Researcher: The target is the H/ACA RNA-protein complex protein Gar1 from Fervidicoccus fontis: MVKVLLKKLGVIEKVATNNLLLVKITDSKNIPNIGNRVLLPDFRGFGKVMDVIGNVNNPYAVIKPFKKEEDLSKYIGQVLLVDERTFTSRKKK

The starting minibinder is: SEEPSEEEKERIRERIYEIMRKAFGNLPEPITVKRAIRFLERLLELFESGAIEPELAAEFGELIDEDEIRSFLAILNQ

The predicted pose of the binder on its target:
């Protein structure tokens, strides 16, 4: 069974090239997995985690929005959420 | 003055906006009644299912509880 757990990801700090966003991860103990779905505060799907960069004390998530937008800078300062999939091992019995 | 139900809906919309702002900081878009309804519905689902990190659930729980969510939804869907 796959569990989906909604977590706070972090704050959008800057817009990067190629329609990407850098999100400062709020809790360095809760690093997202690449491919995790990222949500807006009203729980709408926003994009996916493409990468995690930086050091263990100052990690950033690289987010690719599902939709291209001309003005991503308006999102700077907003908190994003992440759906973290947790795989429970299911073996044939 | 305006219909009581419309005044109630507007007060609830503003309340939900403040909850979202407190939880999520900068909100680049204003919130509509329709988006407030979807936010409340999803939040209620998260509380009921437990598919939300306990720390985040507690953060929302300090701002609004399930009974308030149901009450607001009943008014907004009139």
């Amino acid at each position: 069974m796959v569990k989906v757990l909604l977590k706070k990801l972090g704050v959008i700090e800057k817009v990067a090239t190629n329609n990407l966003l850098l999100v400062k991860i709020t809790d360095s103990k809760n690093i997202p997995n690449i491919g995790n779905r990222v949500l807006l505060p009203d729980f709408r799907g926003f994009g996916k985690v493409m990468d995690v960069i930086g050091n263990v004390n100052n990690p950033y998530a690289v987010i690719k929005p599902f939709k291209k937008e001309e003005d991503l800078s308006k999102y700077i300062g907003q908190v994003l959420l992440v759906d973290e999939r947790t795989f429970t091992s299911r073996k044939k019995k | 003055s305006e219909e009581p139900s419309e005044e109630e809906k507007e007060r609830i919309r503003e309340r939900i906006y403040e909850i979202m702002r407190k939880a999520f900081g900068n909100l680049p878009e204003p919130i509509t009644v329709k988006r407030a309804i979807r936010f409340l519905e999803r939040l209620l689902e998260l509380f009921e299912s437990g598919a939300i990190e306990p720390e985040l659930a507690a953060e929302f729980g300090e701002l609004i509880d399930e009974d308030e969510i149901r009450s607001f939804l009943a008014i907004l869907n009139q």

Modeller: All structures and binding effects here are computed estimates that experiments would have to confirm.

Researcher: The first step is L56I. Leu56, in the binder's third helix, rests against target Leu6 and Lys7. Should I expect a boost in binding?

Modeller: No, expect a large decline. No reliable bound arrangement emerges. Isoleucine is just as hydrophobic, but it branches nearer the backbone, which may suit both the helix and this contact less well.

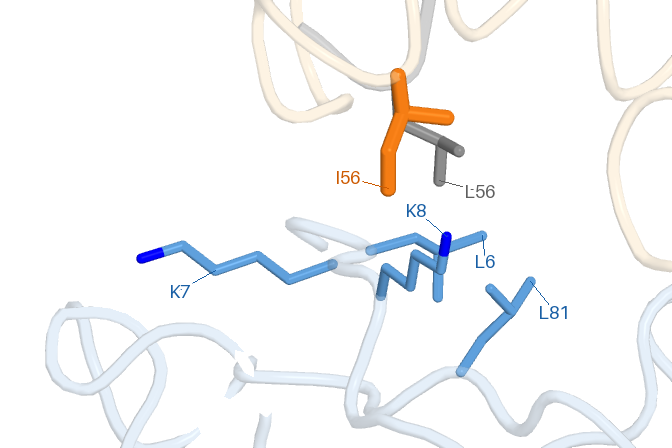
L56I beside target Leu6, Lys7, Lys8 and Leu81, with the old side chain gray, the new one orange and target residues blue. Only one of the repeated predictions is pictured each time, with dashes for its possible hydrogen bonds; the text goes by what most predictions agree on, which may be fewer bonds.

Researcher: Will E29S+L56I let the binder engage more strongly? Besides the same Leu56 swap, it replaces the binder's loop residue Glu29, which forms a salt bridge with target Arg44.

Modeller: No, far less strongly, the prediction says, and the placement is again uncertain. L56I does that alone, so this says little about Ser29.

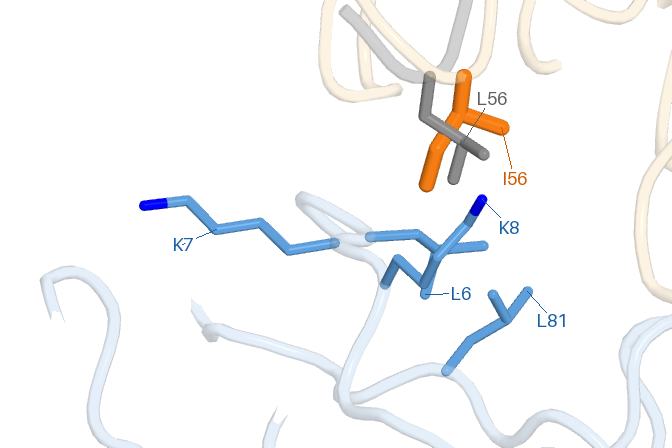
L56I, from E29S+L56I, near target Leu6, Lys7, Lys8 and Leu81.

Researcher: The binder's Ile52 sits in a loop against target Leu6. Claim: I52Y and the working design bind about equally. True or false?

Modeller: False; the variant is predicted to bind far worse, with no dependable position on the target. Perhaps a long aromatic ring cannot fit where the compact isoleucine does.

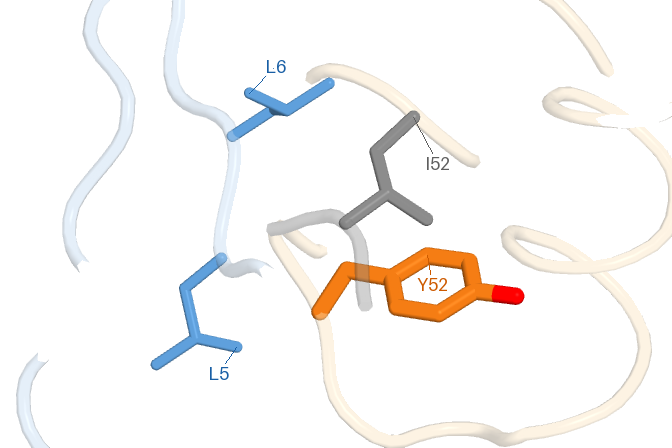
I52Y with target Leu5 and Leu6.

Researcher: Next is N26L+E59A. The binder's loop residue Asn26 hydrogen-bonds to the backbone of target Lys74 and Ile76 and touches Gly77. Its Glu59, in the third helix, pairs with target Lys8. Should I expect a boost?

Modeller: No, expect essentially no change. Leu26 makes a backbone hydrogen bond to target Gln78, while Ala59 has no lasting contact. The original polar contacts look dispensable, though the two changes could offset each other. The starting sequence remains the working design.

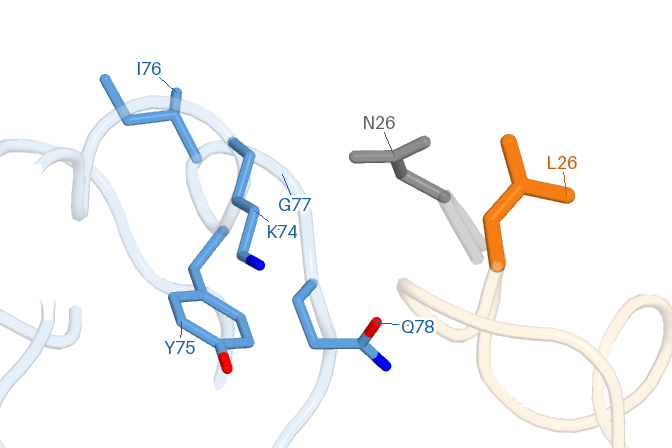
N26L beside the target stretch from Lys74 to Gln78.

Researcher: Leu43, in the binder's second helix, leans on target Phe43. Will L43M give stronger engagement?

Modeller: No, the modelled binding is weaker. Methionine reaches the same ring, so the contacts don't explain the loss. Its greater flexibility may make it costlier to hold in place.

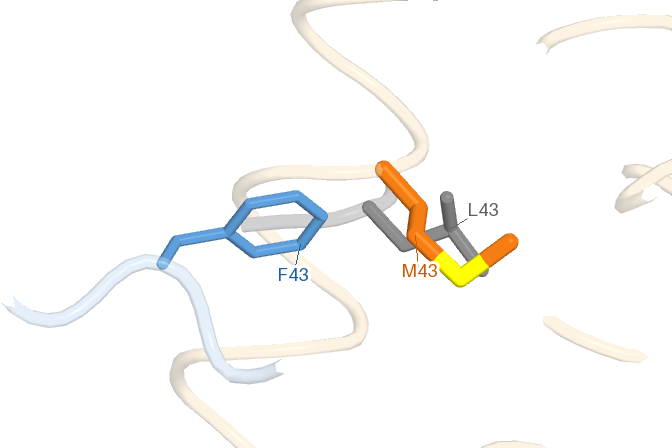
L43M next to target Phe43.

Researcher: N26I+A51P alters two binder loops. Asn26 contacts target Lys74, Ile76 and Gly77, and Ala51 shares a backbone hydrogen bond with target Leu6. Claim: binding stays about equal.

Modeller: False; predicted binding is far worse, and the complex has no trustworthy arrangement. Proline restricts the backbone and could disturb the pairing with target Leu6, but neither change is tested alone.

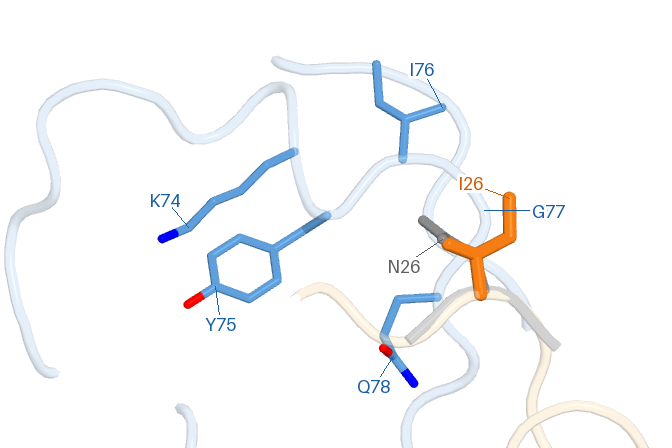
N26I alongside target Lys74 through Gln78.

Researcher: Leu46, in the binder's second helix, also touches target Phe43. Should I expect L46Y to boost binding?

Modeller: Yes, a boost is predicted. Tyr46 keeps that contact and also reaches target Leu6, so the larger ring probably bridges two hydrophobic spots. This becomes the working design.

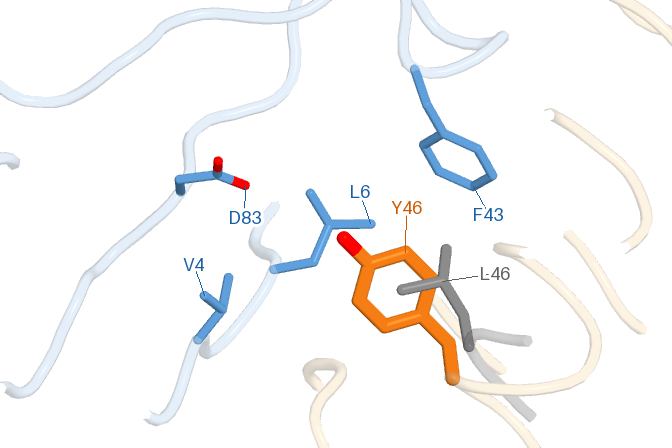
L46Y among target Val4, Leu6, Phe43 and Asp83.

Researcher: Met20, in the binder's first helix, lies against target Pro41 and Asp42. Will M20I let it engage more strongly?

Modeller: Yes, more strongly in the prediction. Ile20 keeps both partners, while the binder's Leu27 gains a contact with target Asp42 and its Pro28 gains one with target Leu40. The shorter, stiffer side chain may let that binder loop settle closer. M20I is carried forward.

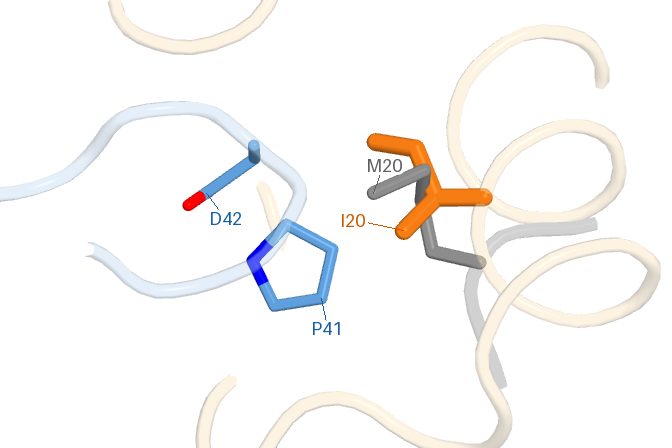
M20I facing target Pro41 and Asp42.

Researcher: The binder's Ala51 now pairs its backbone with both target Leu5 and Leu6. Claim: A51W binds about as well as the working design.

Modeller: False; it is computed to bind worse. Trp51 lies against target Lys3 and Leu5, but only the backbone bond to Leu6 survives. Accommodating so much bulk may cost more than the added contact returns.

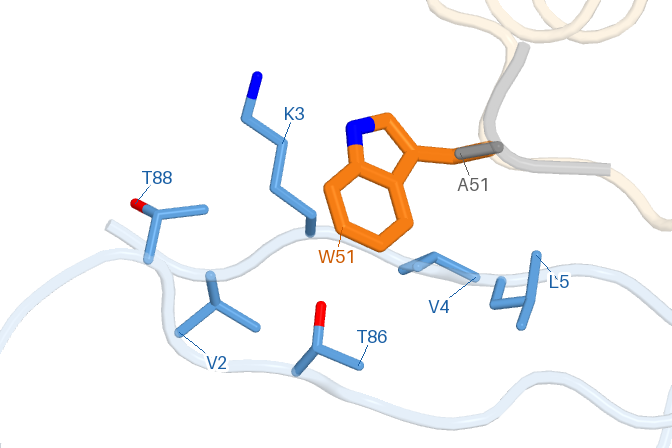
A51W near target Val2, Lys3, Val4 and Leu5.

Researcher: Now E53D+F60A. The binder's loop residue Glu53 bonds to the backbone of target Leu6 and Lys8, touches Lys7, hydrogen-bonds to Asn30 and lies near the like-charged Asp27. Its Phe60, in the third helix, touches target Phe43. Should I expect a boost?

Modeller: Yes, the prediction improves. Asp53 retains only the contacts with target Leu6 and Lys7, and Ala60 has no steady partner. The binder's Phe24 shifts off target Val79 and onto Phe43 and Leu81. Less charge repulsion or more room for Phe24 could explain the gain, but the two changes can't be separated. Both join the working design.

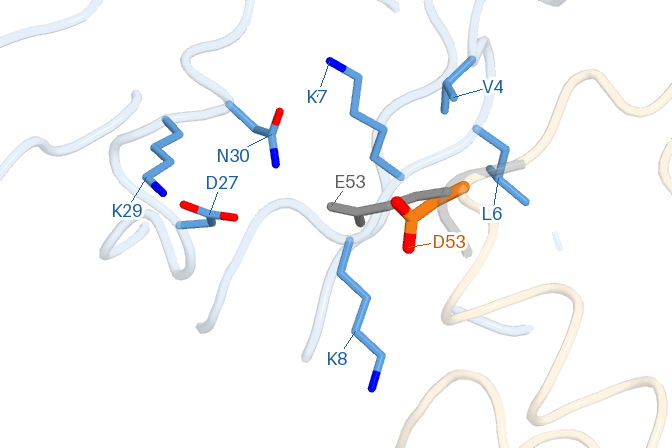
E53D with target Leu6, Lys7, Lys8, Asp27 and Asn30.

Researcher: Phe24, in the binder's first helix, now touches target Pro41, Phe43 and Leu81. Will F24A give stronger engagement?

Modeller: No, predicted binding is much weaker. Ala24 reaches only target Pro41, and the binder's Asn26 loses its hold on target Gly77 and Gln78. A methyl group probably leaves this hydrophobic patch largely unfilled.

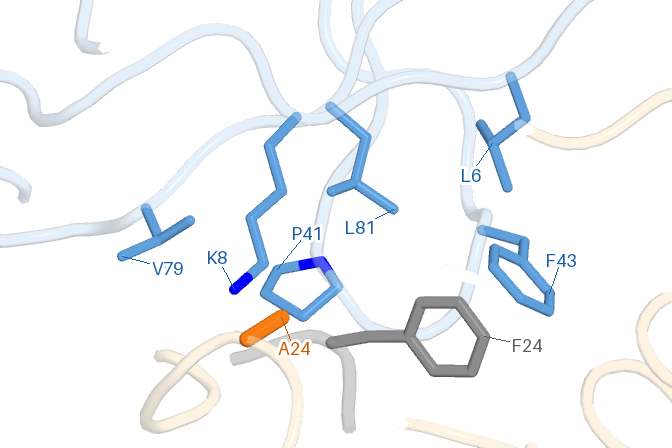
F24A amid target Pro41, Phe43, Val79 and Leu81.

Researcher: Phe39, in the binder's second helix, covers target Asp42 and Phe43. Claim: F39D binds about equally.

Modeller: False; it is expected to bind far worse, and no convincing complex appears. The change removes an aromatic surface and probably puts a negative charge beside target Asp42, and either could hurt.

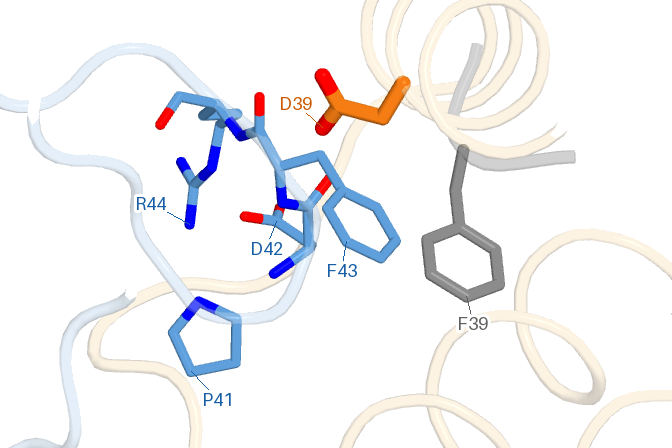
F39D opposite target Pro41, Asp42, Phe43 and Arg44.

Researcher: Glu45, in the same binder helix, has no consistent target contact. Should I expect E45N to boost binding?

Modeller: No, expect about the same. Asn45 finds no steady partner either, so the position seems to matter little to the interface. The working design keeps Glu45.

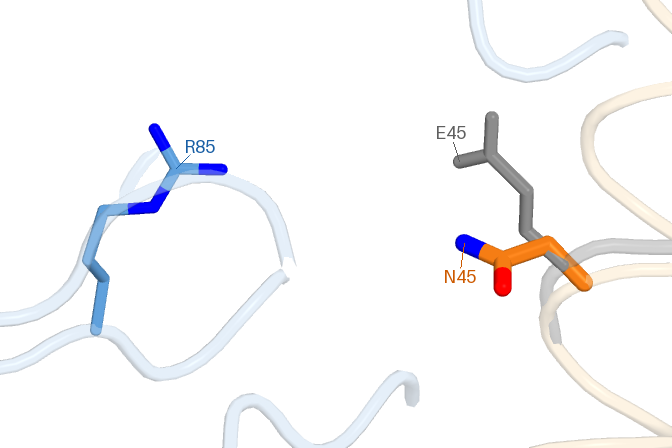
E45N with target Arg85.

Researcher: F24Q replaces the binder's ring against target Pro41, Phe43 and Leu81. Will it engage more strongly?

Modeller: No, far less strongly, by the prediction. Gln24 touches target Pro41 and Phe43 and hydrogen-bonds to the Pro41 backbone, but it misses Leu81. The binder's Asn26 again loses target Gly77 and Gln78. One polar bond apparently cannot replace the ring's hydrophobic packing.

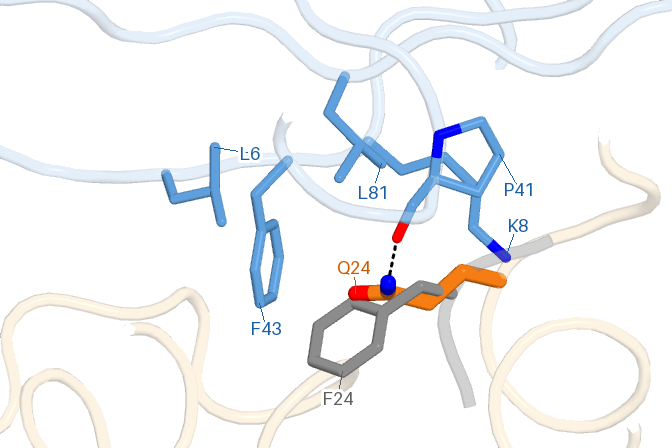
F24Q among target Pro41, Phe43 and Leu81.

Researcher: The binder's Ala51 touches target Leu5 and pairs with the backbone of Leu5 and Leu6. Claim: A51S binds about equally.

Modeller: True, about equally in the prediction, so Ala51 stays. Ser51 keeps just the backbone bond to target Leu6. Tryptophan also loses the Leu5 bond and fares worse, which suggests that small size matters more here than that bond.

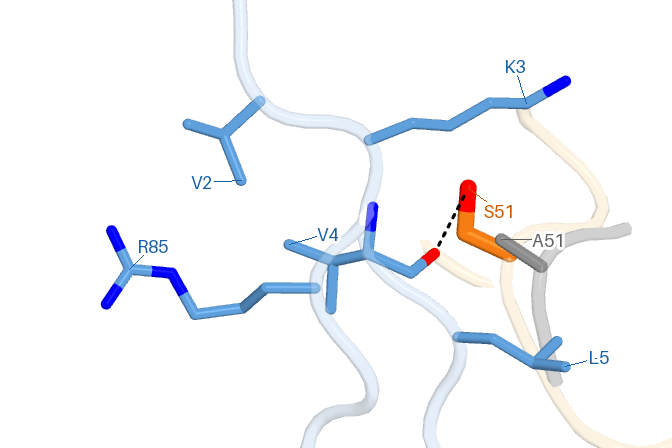
A51S beside target Val2 through Leu5.

Researcher: Consider F24Y+E29R. The binder's Phe24 contacts target Pro41, Phe43 and Leu81, while its Glu29 now only grazes target Arg44. Should I expect a boost?

Modeller: No, expect a decline. Tyr24 keeps target Pro41 and Phe43 but loses Leu81, and Arg29 brings a positive charge near target Arg44. The binder's Asn26 contacts with target Gly77 and Gln78 go too. A poorly placed hydroxyl, charge repulsion or both could be responsible.

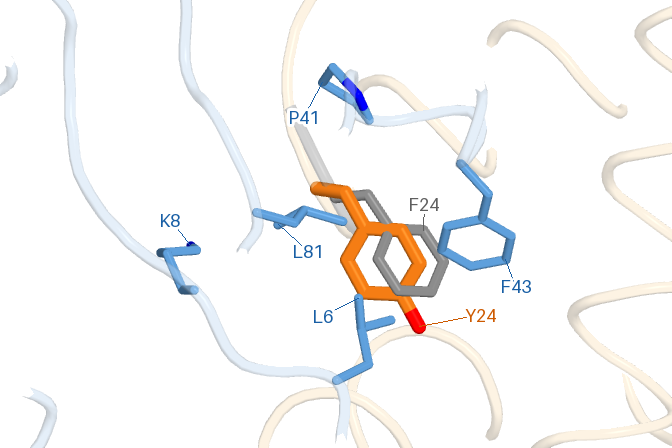
F24Y near target Pro41, Phe43 and Leu81.

Researcher: Which design comes out best overall?

Modeller: The one carrying M20I+L46Y+E53D+F60A. It is predicted to bind far better than the start, with a confidently modelled interface. Its sequence is: SEEPSEEEKERIRERIYEIIRKAFGNLPEPITVKRAIRFLERLLEYFESGAIDPELAAEAGELIDEDEIRSFLAILNQ

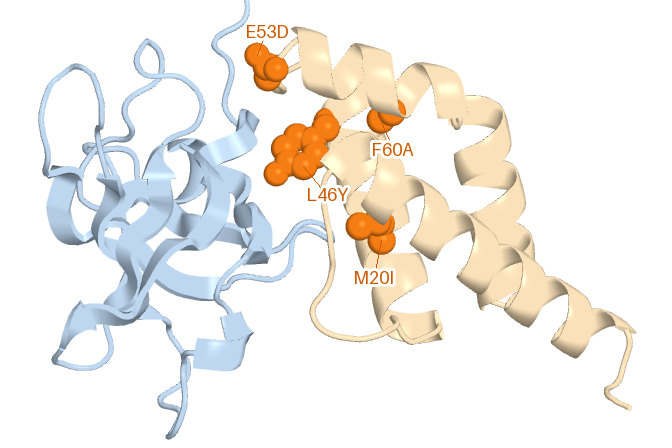
The final complex, with the target pale blue, the binder pale orange and side chains that differ from the start as orange spheres.

Researcher: What does this target want from a binder?

Modeller: The predictions favor hydrophobic cover for the target's loop from Pro41 to Phe43 and its nearby Leu6 and Leu81. On the binder, that means isoleucine at 20, phenylalanine at 24 and 39, and leucine at 43. Tyrosine at 46 spans target Leu6 and Phe43 and, in the final model, hydrogen-bonds to target Asp83.

They also favor backbone pairing with target Leu5 and Leu6, using a small residue at binder position 51, with Ile52 and Leu56 packed alongside. The binder's Asp53 and Ala60 are supported only as a pair, while its positions 26, 45 and 59 appear more forgiving.

The predictions argue against small or polar residues at binder position 24, aspartate at 39, and bulky rings at 51 or 52. Even conservative swaps such as L56I and L43M lower predicted binding, so side-chain shape seems to count as much as hydrophobicity.